The target is an archaeal thioredoxin.

Target sequence: MVFQELVTDLDLSNHDNFVKNDFSVVHYFSDAKMDCLCVLPIFEGIAEEFNGKAQFGKVNIEEAEDVAKKHKVLRVPSILFFKKGNVIDRIEKFNSEDALRDKISCLL

Starting nanobody, numbered sequentially along the chain: EVQLVESGGGLVQTGDSLRLSCAASGSLGIIYLGAWFRQAPGKQRELVARVSSVGKAKYADFAKVRFTISRDTAKQTVYLQMSSLRPEDTAVYYCAVFTRSGPYWGQGTQVTVSS

All structures and binding effects described here are computed estimates that await experimental confirmation.

## Mutant 1: R50→K and R100→K

Together, R50→K and R100→K greatly weaken predicted binding. In the parent, the best design at any given step, R50 in CDR2 forms a salt bridge with target D31, and R100 in CDR3 bridges to target E49 and E97. Lysine keeps the charge but has less reach and fewer hydrogen bond donors. The mutant cannot be placed reliably on the target, so its contacts offer no explanation.

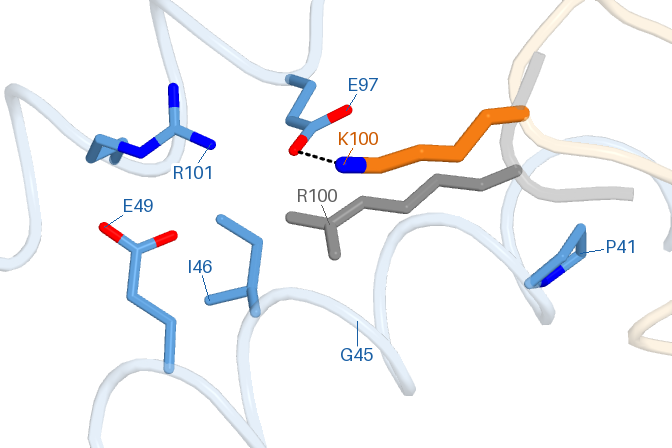
R100→K near target E49 and E97, with the old side chain gray, the new one orange and target residues blue. These views use one predicted model apiece and draw its polar contacts as dashes; the text goes by what most predictions agree on, which may be fewer bonds.

## Mutant 2: I30→Y and R100→M

With I30→Y and R100→M, modelled binding appears sharply diminished. The parent's I30, in CDR1, rests against target F3. Tyrosine adds bulk there, while methionine removes the charge behind R100's salt bridges. Again no dependable model of the complex emerges, and either mutation could be responsible.

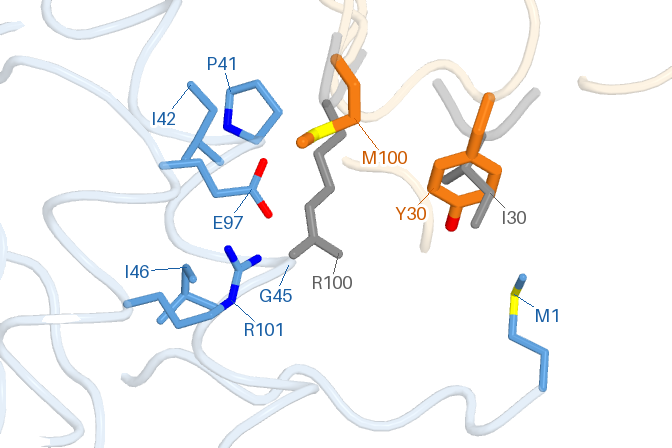
R100→M and I30→Y, with target residues including M1, G45 and E97.

## Mutant 3: R100→Y

For the binder carrying R100→Y, predicted association is strongly disfavored relative to the parent. Tyrosine touches target E97 and hydrogen bonds to it, but both salt bridges and the contact with target G45 disappear. Binder V54 also leaves target Q4. This single mutation suggests that a neutral hydrogen bond is a poor substitute for positive charge beside these glutamates.

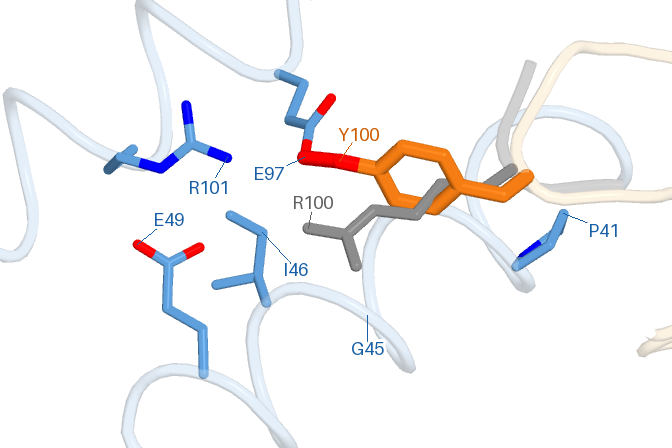
R100→Y among target G45, E49, E97 and R101.

## Mutant 4: L28→I and I31→H

The CDR1 pair L28→I and I31→H is a predicted improvement. Position 28 makes no lasting target contact before or after. Neither does the old I31, whereas H31 lies against target E48 and hydrogen bonds to it, as a polar imidazole ring can with a carboxylate.

Elsewhere, binder S53 gains a hydrogen bond to target E44 and binder R100 meets target P41, while binder Y32 loses its packing against target P41 and E44. Histidine is the likelier contributor, though it is not tested alone. Both mutations are carried forward.

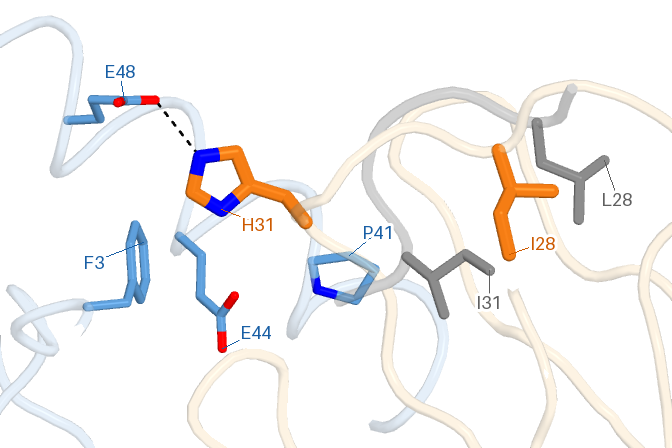
I31→H and L28→I, with the old binder laid onto the new pose, near target F3, P41, E44 and E48.

## Mutant 5: F98→N and P103→S

The binder bearing F98→N and P103→S, both in CDR3, is predicted to stick far worse than the parent. F98 covers a nonpolar helical patch of target M34, L37, C38 and P41, and binder P103 also leans on C38. N98 still reaches those residues, while S103 only grazes target M34 and C38. Small polar side chains probably gain little from such a surface, even when they touch it.

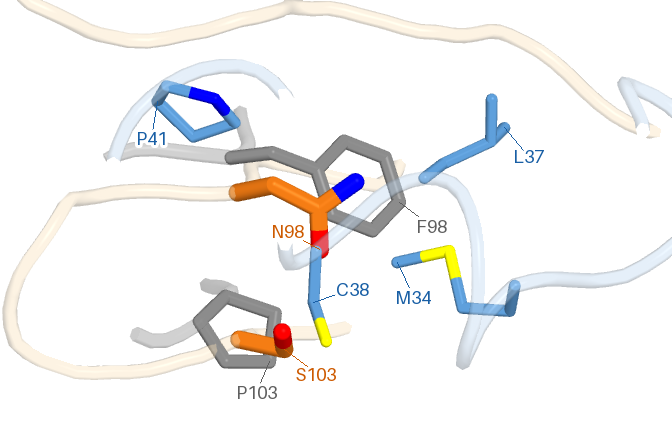
F98→N and P103→S facing target M34, L37, C38 and P41.

## Mutant 6: F98→P and R100→K

Combining F98→P with R100→K weakens predicted binding. Proline retains target M34, L37 and C38 but loses P41. Lysine preserves the salt bridge to target E97 and shifts its packing from target P41 and G45 to I42. Reduced coverage of the patch, or proline's restriction of the backbone, may explain the loss, but the two mutations are not separated here.

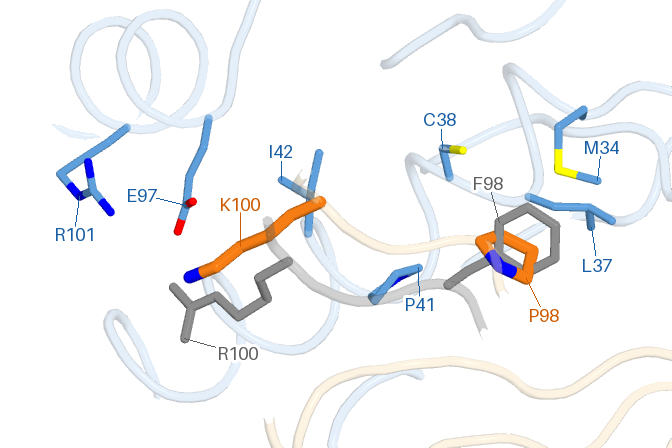
R100→K and F98→P, with target M34, L37, P41, I42 and E97.

## Mutant 7: S53→Y and F98→L

In the presence of S53→Y and F98→L, modelled binding appears essentially unaffected. In CDR2, Y53 keeps serine's hydrogen bond to target E44 and adds packing against target F3 and E44. The smaller L98 holds target M34 and L37 but gives up C38 and P41, and the hydrogen bond from binder H31 to target E48 is lost. Gains and losses may cancel, and the parent stays.

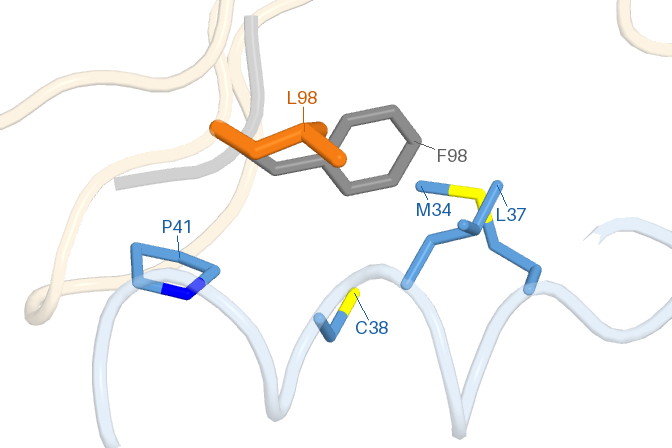
F98→L beside target M34, L37, C38 and P41.

## Mutant 8: V54→L and F98→Y

For the binder carrying V54→L and F98→Y, computed association is heavily disfavored relative to the parent. L54 in CDR2 touches target F3 and E5, just as valine does. Y98 keeps target L37, C38 and P41 but loses M34. Its hydroxyl may suit the nonpolar patch poorly, although these modest contact changes do not explain so large a drop.

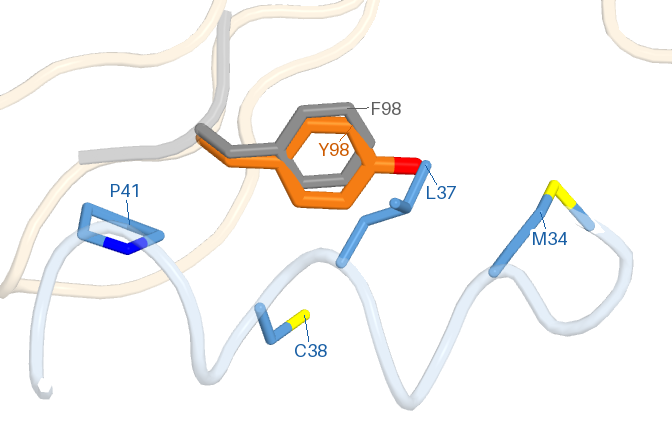
F98→Y beside target M34, L37, C38 and P41.

## Mutant 9: F98→Y

On its own, F98→Y is a predicted setback. The ring again loses target M34, and binder R100 slips off target P41. Since the parent and mutant differ by one hydroxyl, this site seems to need more than just an aromatic ring. The loss is smaller than in mutant 8, suggesting that V54→L adds a cost in that combination.

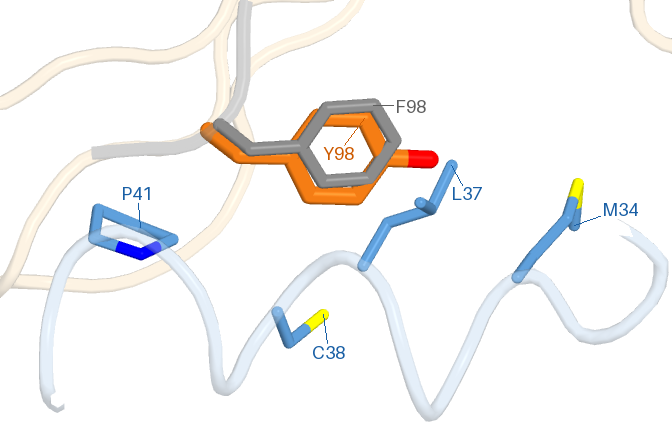
The single mutation F98→Y, with target M34, L37, C38 and P41.

## Mutant 10: I30→V and R100→K

The binder bearing I30→V and R100→K is expected to stick about as well as the parent, which is retained. Neither residue at position 30 has a persistent target contact. K100 trades target P41 and G45 for I42 but keeps the salt bridge to target E97. In this parent, then, lysine seems able to supply the charge, which also points toward proline as the main problem in mutant 6.

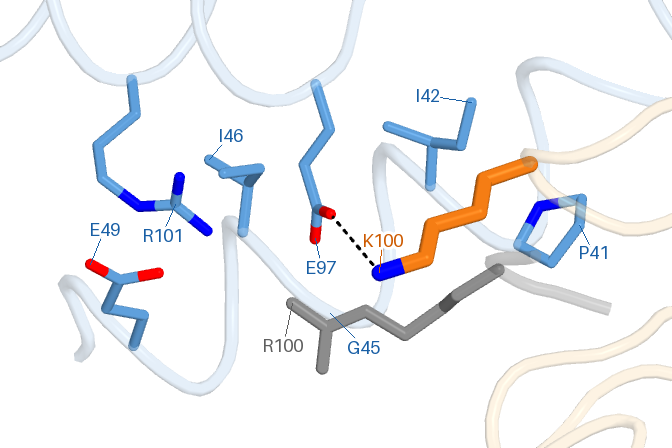
R100→K among target P41, I42, G45 and E97.

## Mutant 11: S52→D

S52→D improves predicted binding. Neither serine nor aspartate at this CDR2 position holds a steady contact with the target, so direct contacts do not explain the gain. Elsewhere, binder H31 adds a hydrogen bond to target E44, and binder L33 moves from target L40 to L37. Aspartate may act indirectly by adjusting how the loops sit. This mutant becomes the parent.

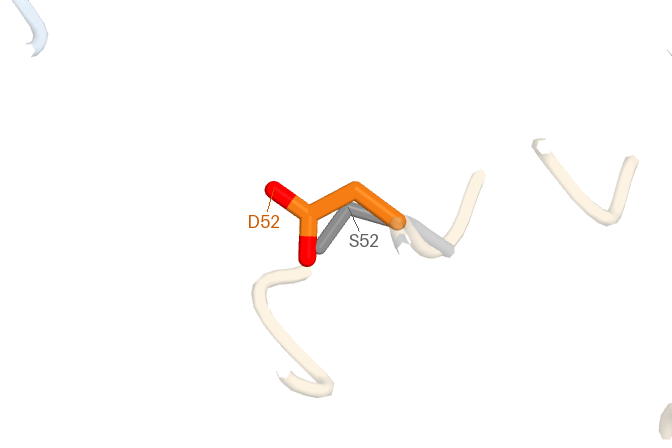
S52→D, with no target residue close enough to be drawn.

## Mutant 12: F98→V and P103→M

With F98→V and P103→M, modelled binding appears diminished. The short valine keeps target C38 and P41 but no longer reaches M34 or L37. M103 retains proline's contact with target C38 and extends to M34. Apparently a longer neighbor does not make up for a ring that spans the whole patch, although neither mutation is tested separately.

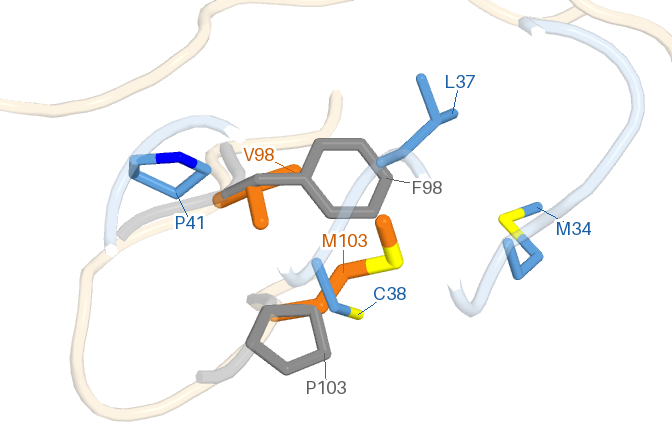
F98→V and P103→M facing target M34, L37, C38 and P41.

## Mutant 13: L33→I

For the binder carrying L33→I, predicted association is on par with the parent. This CDR1 side chain exchanges target L37 for L40 and P41, and binder R50 also picks up target L40. One set of nonpolar contacts seems about as useful as the other. The parent keeps its leucine.

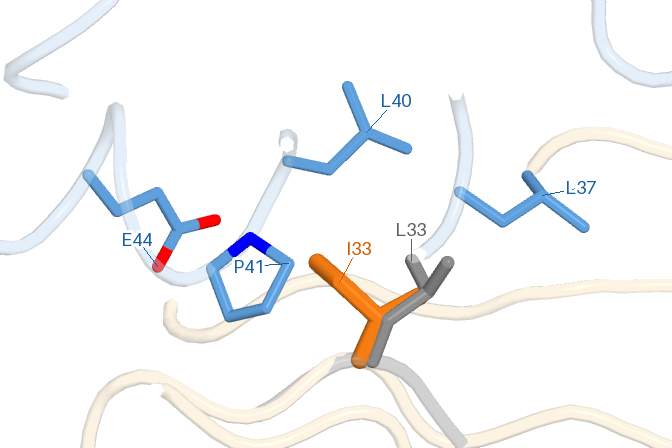
L33→I near target L37, L40, P41 and E44.

## Mutant 14: G34→L and P103→V

The pair G34→L and P103→V amounts to a predicted improvement. Binder position 34, in CDR1, has no lasting target contact as either residue. V103 only brushes target C38, where proline packs against it, and binder R50 loses its packing against target D31 while keeping the salt bridge.

These contacts do not account for the gain. Replacing glycine and proline changes backbone preferences, so an effect on the binder's own shape is plausible. Both mutations pass into the parent.

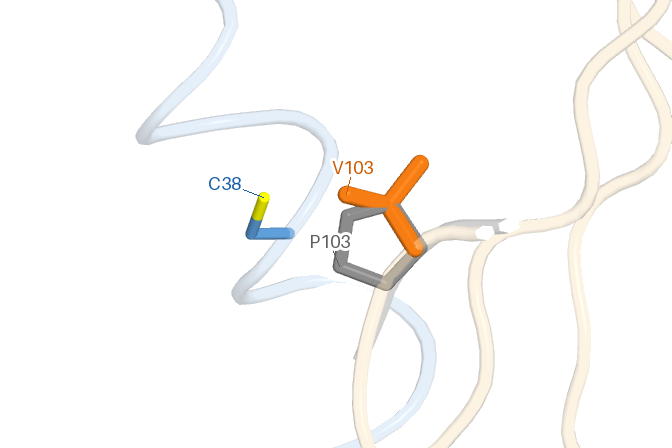
P103→V next to target C38.

## Mutant 15: K56→L and F98→Y

The binder bearing K56→L and F98→Y is predicted to stick worse than the parent. K56 in CDR2 forms a salt bridge with target D9, which the uncharged leucine hardly reaches. Y98 replaces packing against target M34 with a hydrogen bond to its backbone, and binder F37 loses target L37. The result agrees with F98→Y alone, so the cost of losing the salt bridge remains uncertain.

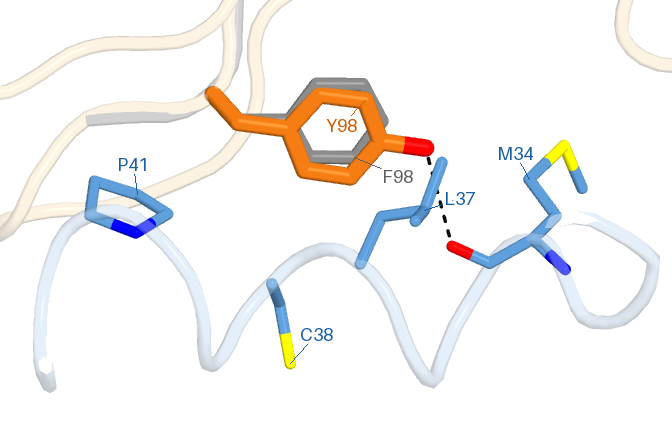
F98→Y with target M34, L37, C38 and P41.

## Mutant 16: F98→W and R100→L

Together, F98→W and R100→L greatly weaken predicted binding. Tryptophan touches target M34, L37 and C38 but misses P41, and binder F37 again loses target L37. L100 lies against target I42, giving up arginine's contact with target G45 and its salt bridge to E97. The missing charge fits the earlier uncharged replacements at this position, and the larger ring may also sit poorly.

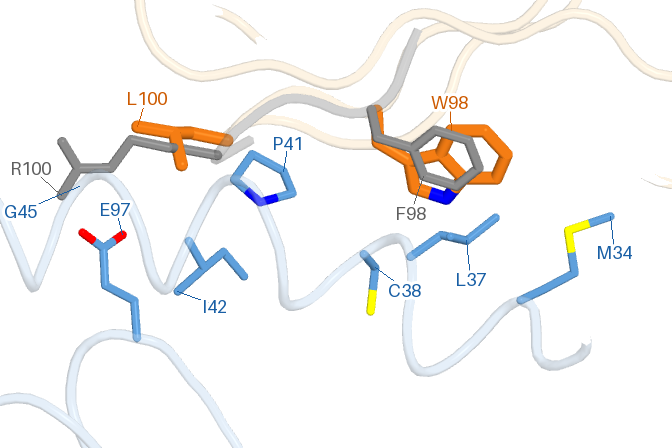
F98→W and R100→L, with target M34, L37, C38, I42 and E97.

## Mutant 17: I30→L and T99→F

In the presence of I30→L and T99→F, computed binding appears diminished. I30 only skims target E44 and E48, whereas L30 settles against target F3. Position 99 in CDR3 stays at the edge of target P41 despite its new ring, and binder F98 loses its contact with that proline. The added bulk may disturb F98, though either mutation could contribute.

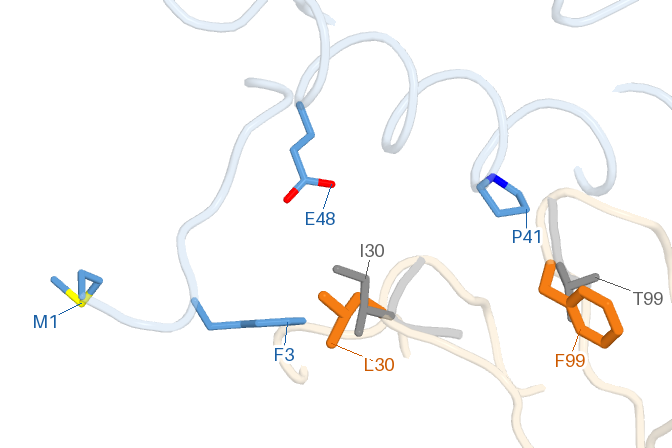
I30→L and T99→F near target M1, F3, P41 and E48.

## Mutant 18: Y32→R and V54→L

For the binder carrying Y32→R and V54→L, predicted association roughly matches the parent. Position 32 in CDR1 makes only glancing contact with target P41 and E44 as either residue. L54 packs against target F3 and E5, where valine merely brushes Q4. The extra contact brings no evident net benefit, and neither mutation is kept.

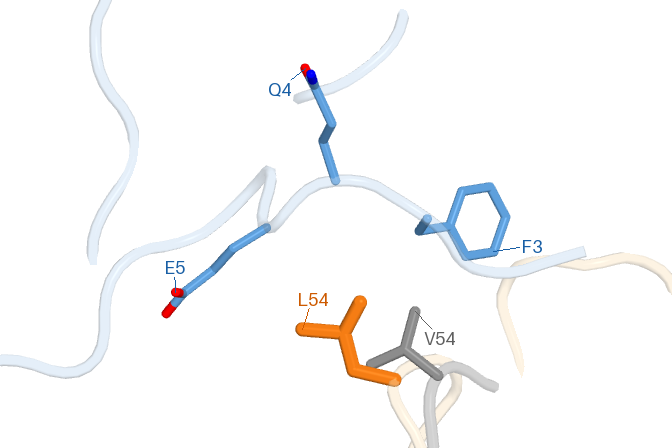
V54→L beside target F3, Q4 and E5.

## The final design

The best design overall is mutant 14, which carries L28→I, I31→H, G34→L, S52→D and P103→V. It is predicted to bind far better than the starting nanobody, and its interface is modelled with confidence.

Final sequence: EVQLVESGGGLVQTGDSLRLSCAASGSIGIHYLLAWFRQAPGKQRELVARVDSVGKAKYADFAKVRFTISRDTAKQTVYLQMSSLRPEDTAVYYCAVFTRSGVYWGQGTQVTVSS

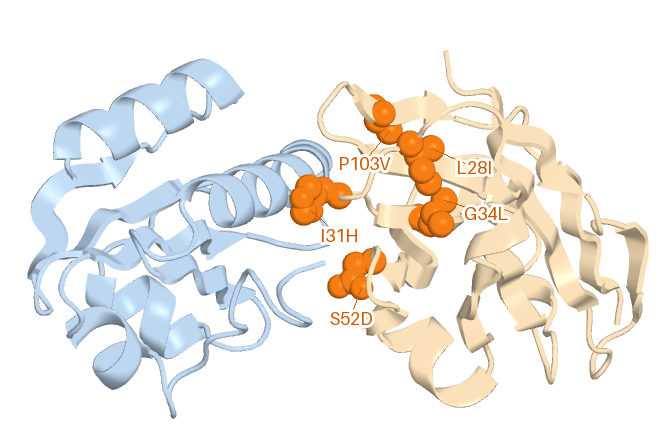
The whole final complex, with the target pale blue, the binder pale orange and side chains that differ from the start as orange spheres.

## What this target wants

The predictions favor a binder that covers a nonpolar helical patch and meets the acidic residues around it. Binder F98 spans target M34, L37, C38 and P41, supported by binder L33 and the framework residues F37 and W105. Phenylalanine is the best supported choice at 98. Tyrosine alone weakens predicted binding, and mutants with asparagine, proline, valine or tryptophan all fall behind, each alongside a second mutation. Leucine holds level when paired with S53→Y.

At binder position 100, the predictions favor a positive side chain that reaches target E97. Arginine serves, lysine is tolerated in one pairing, and every mutant with an uncharged residue there fares far worse. Binder R50 and K56 form further salt bridges to target D31 and D9, although neither is tested alone. Hydrogen bond donors complete the polar contacts, with binder H31 meeting target E44 and E48, and binder S53 meeting target E44.

The predictions also favor D52 and the L34 and V103 pair in the binder, despite their having little or no direct contact with the target. The changes to avoid are removing the charge at binder position 100 and making position 98 polar, much smaller or bulkier.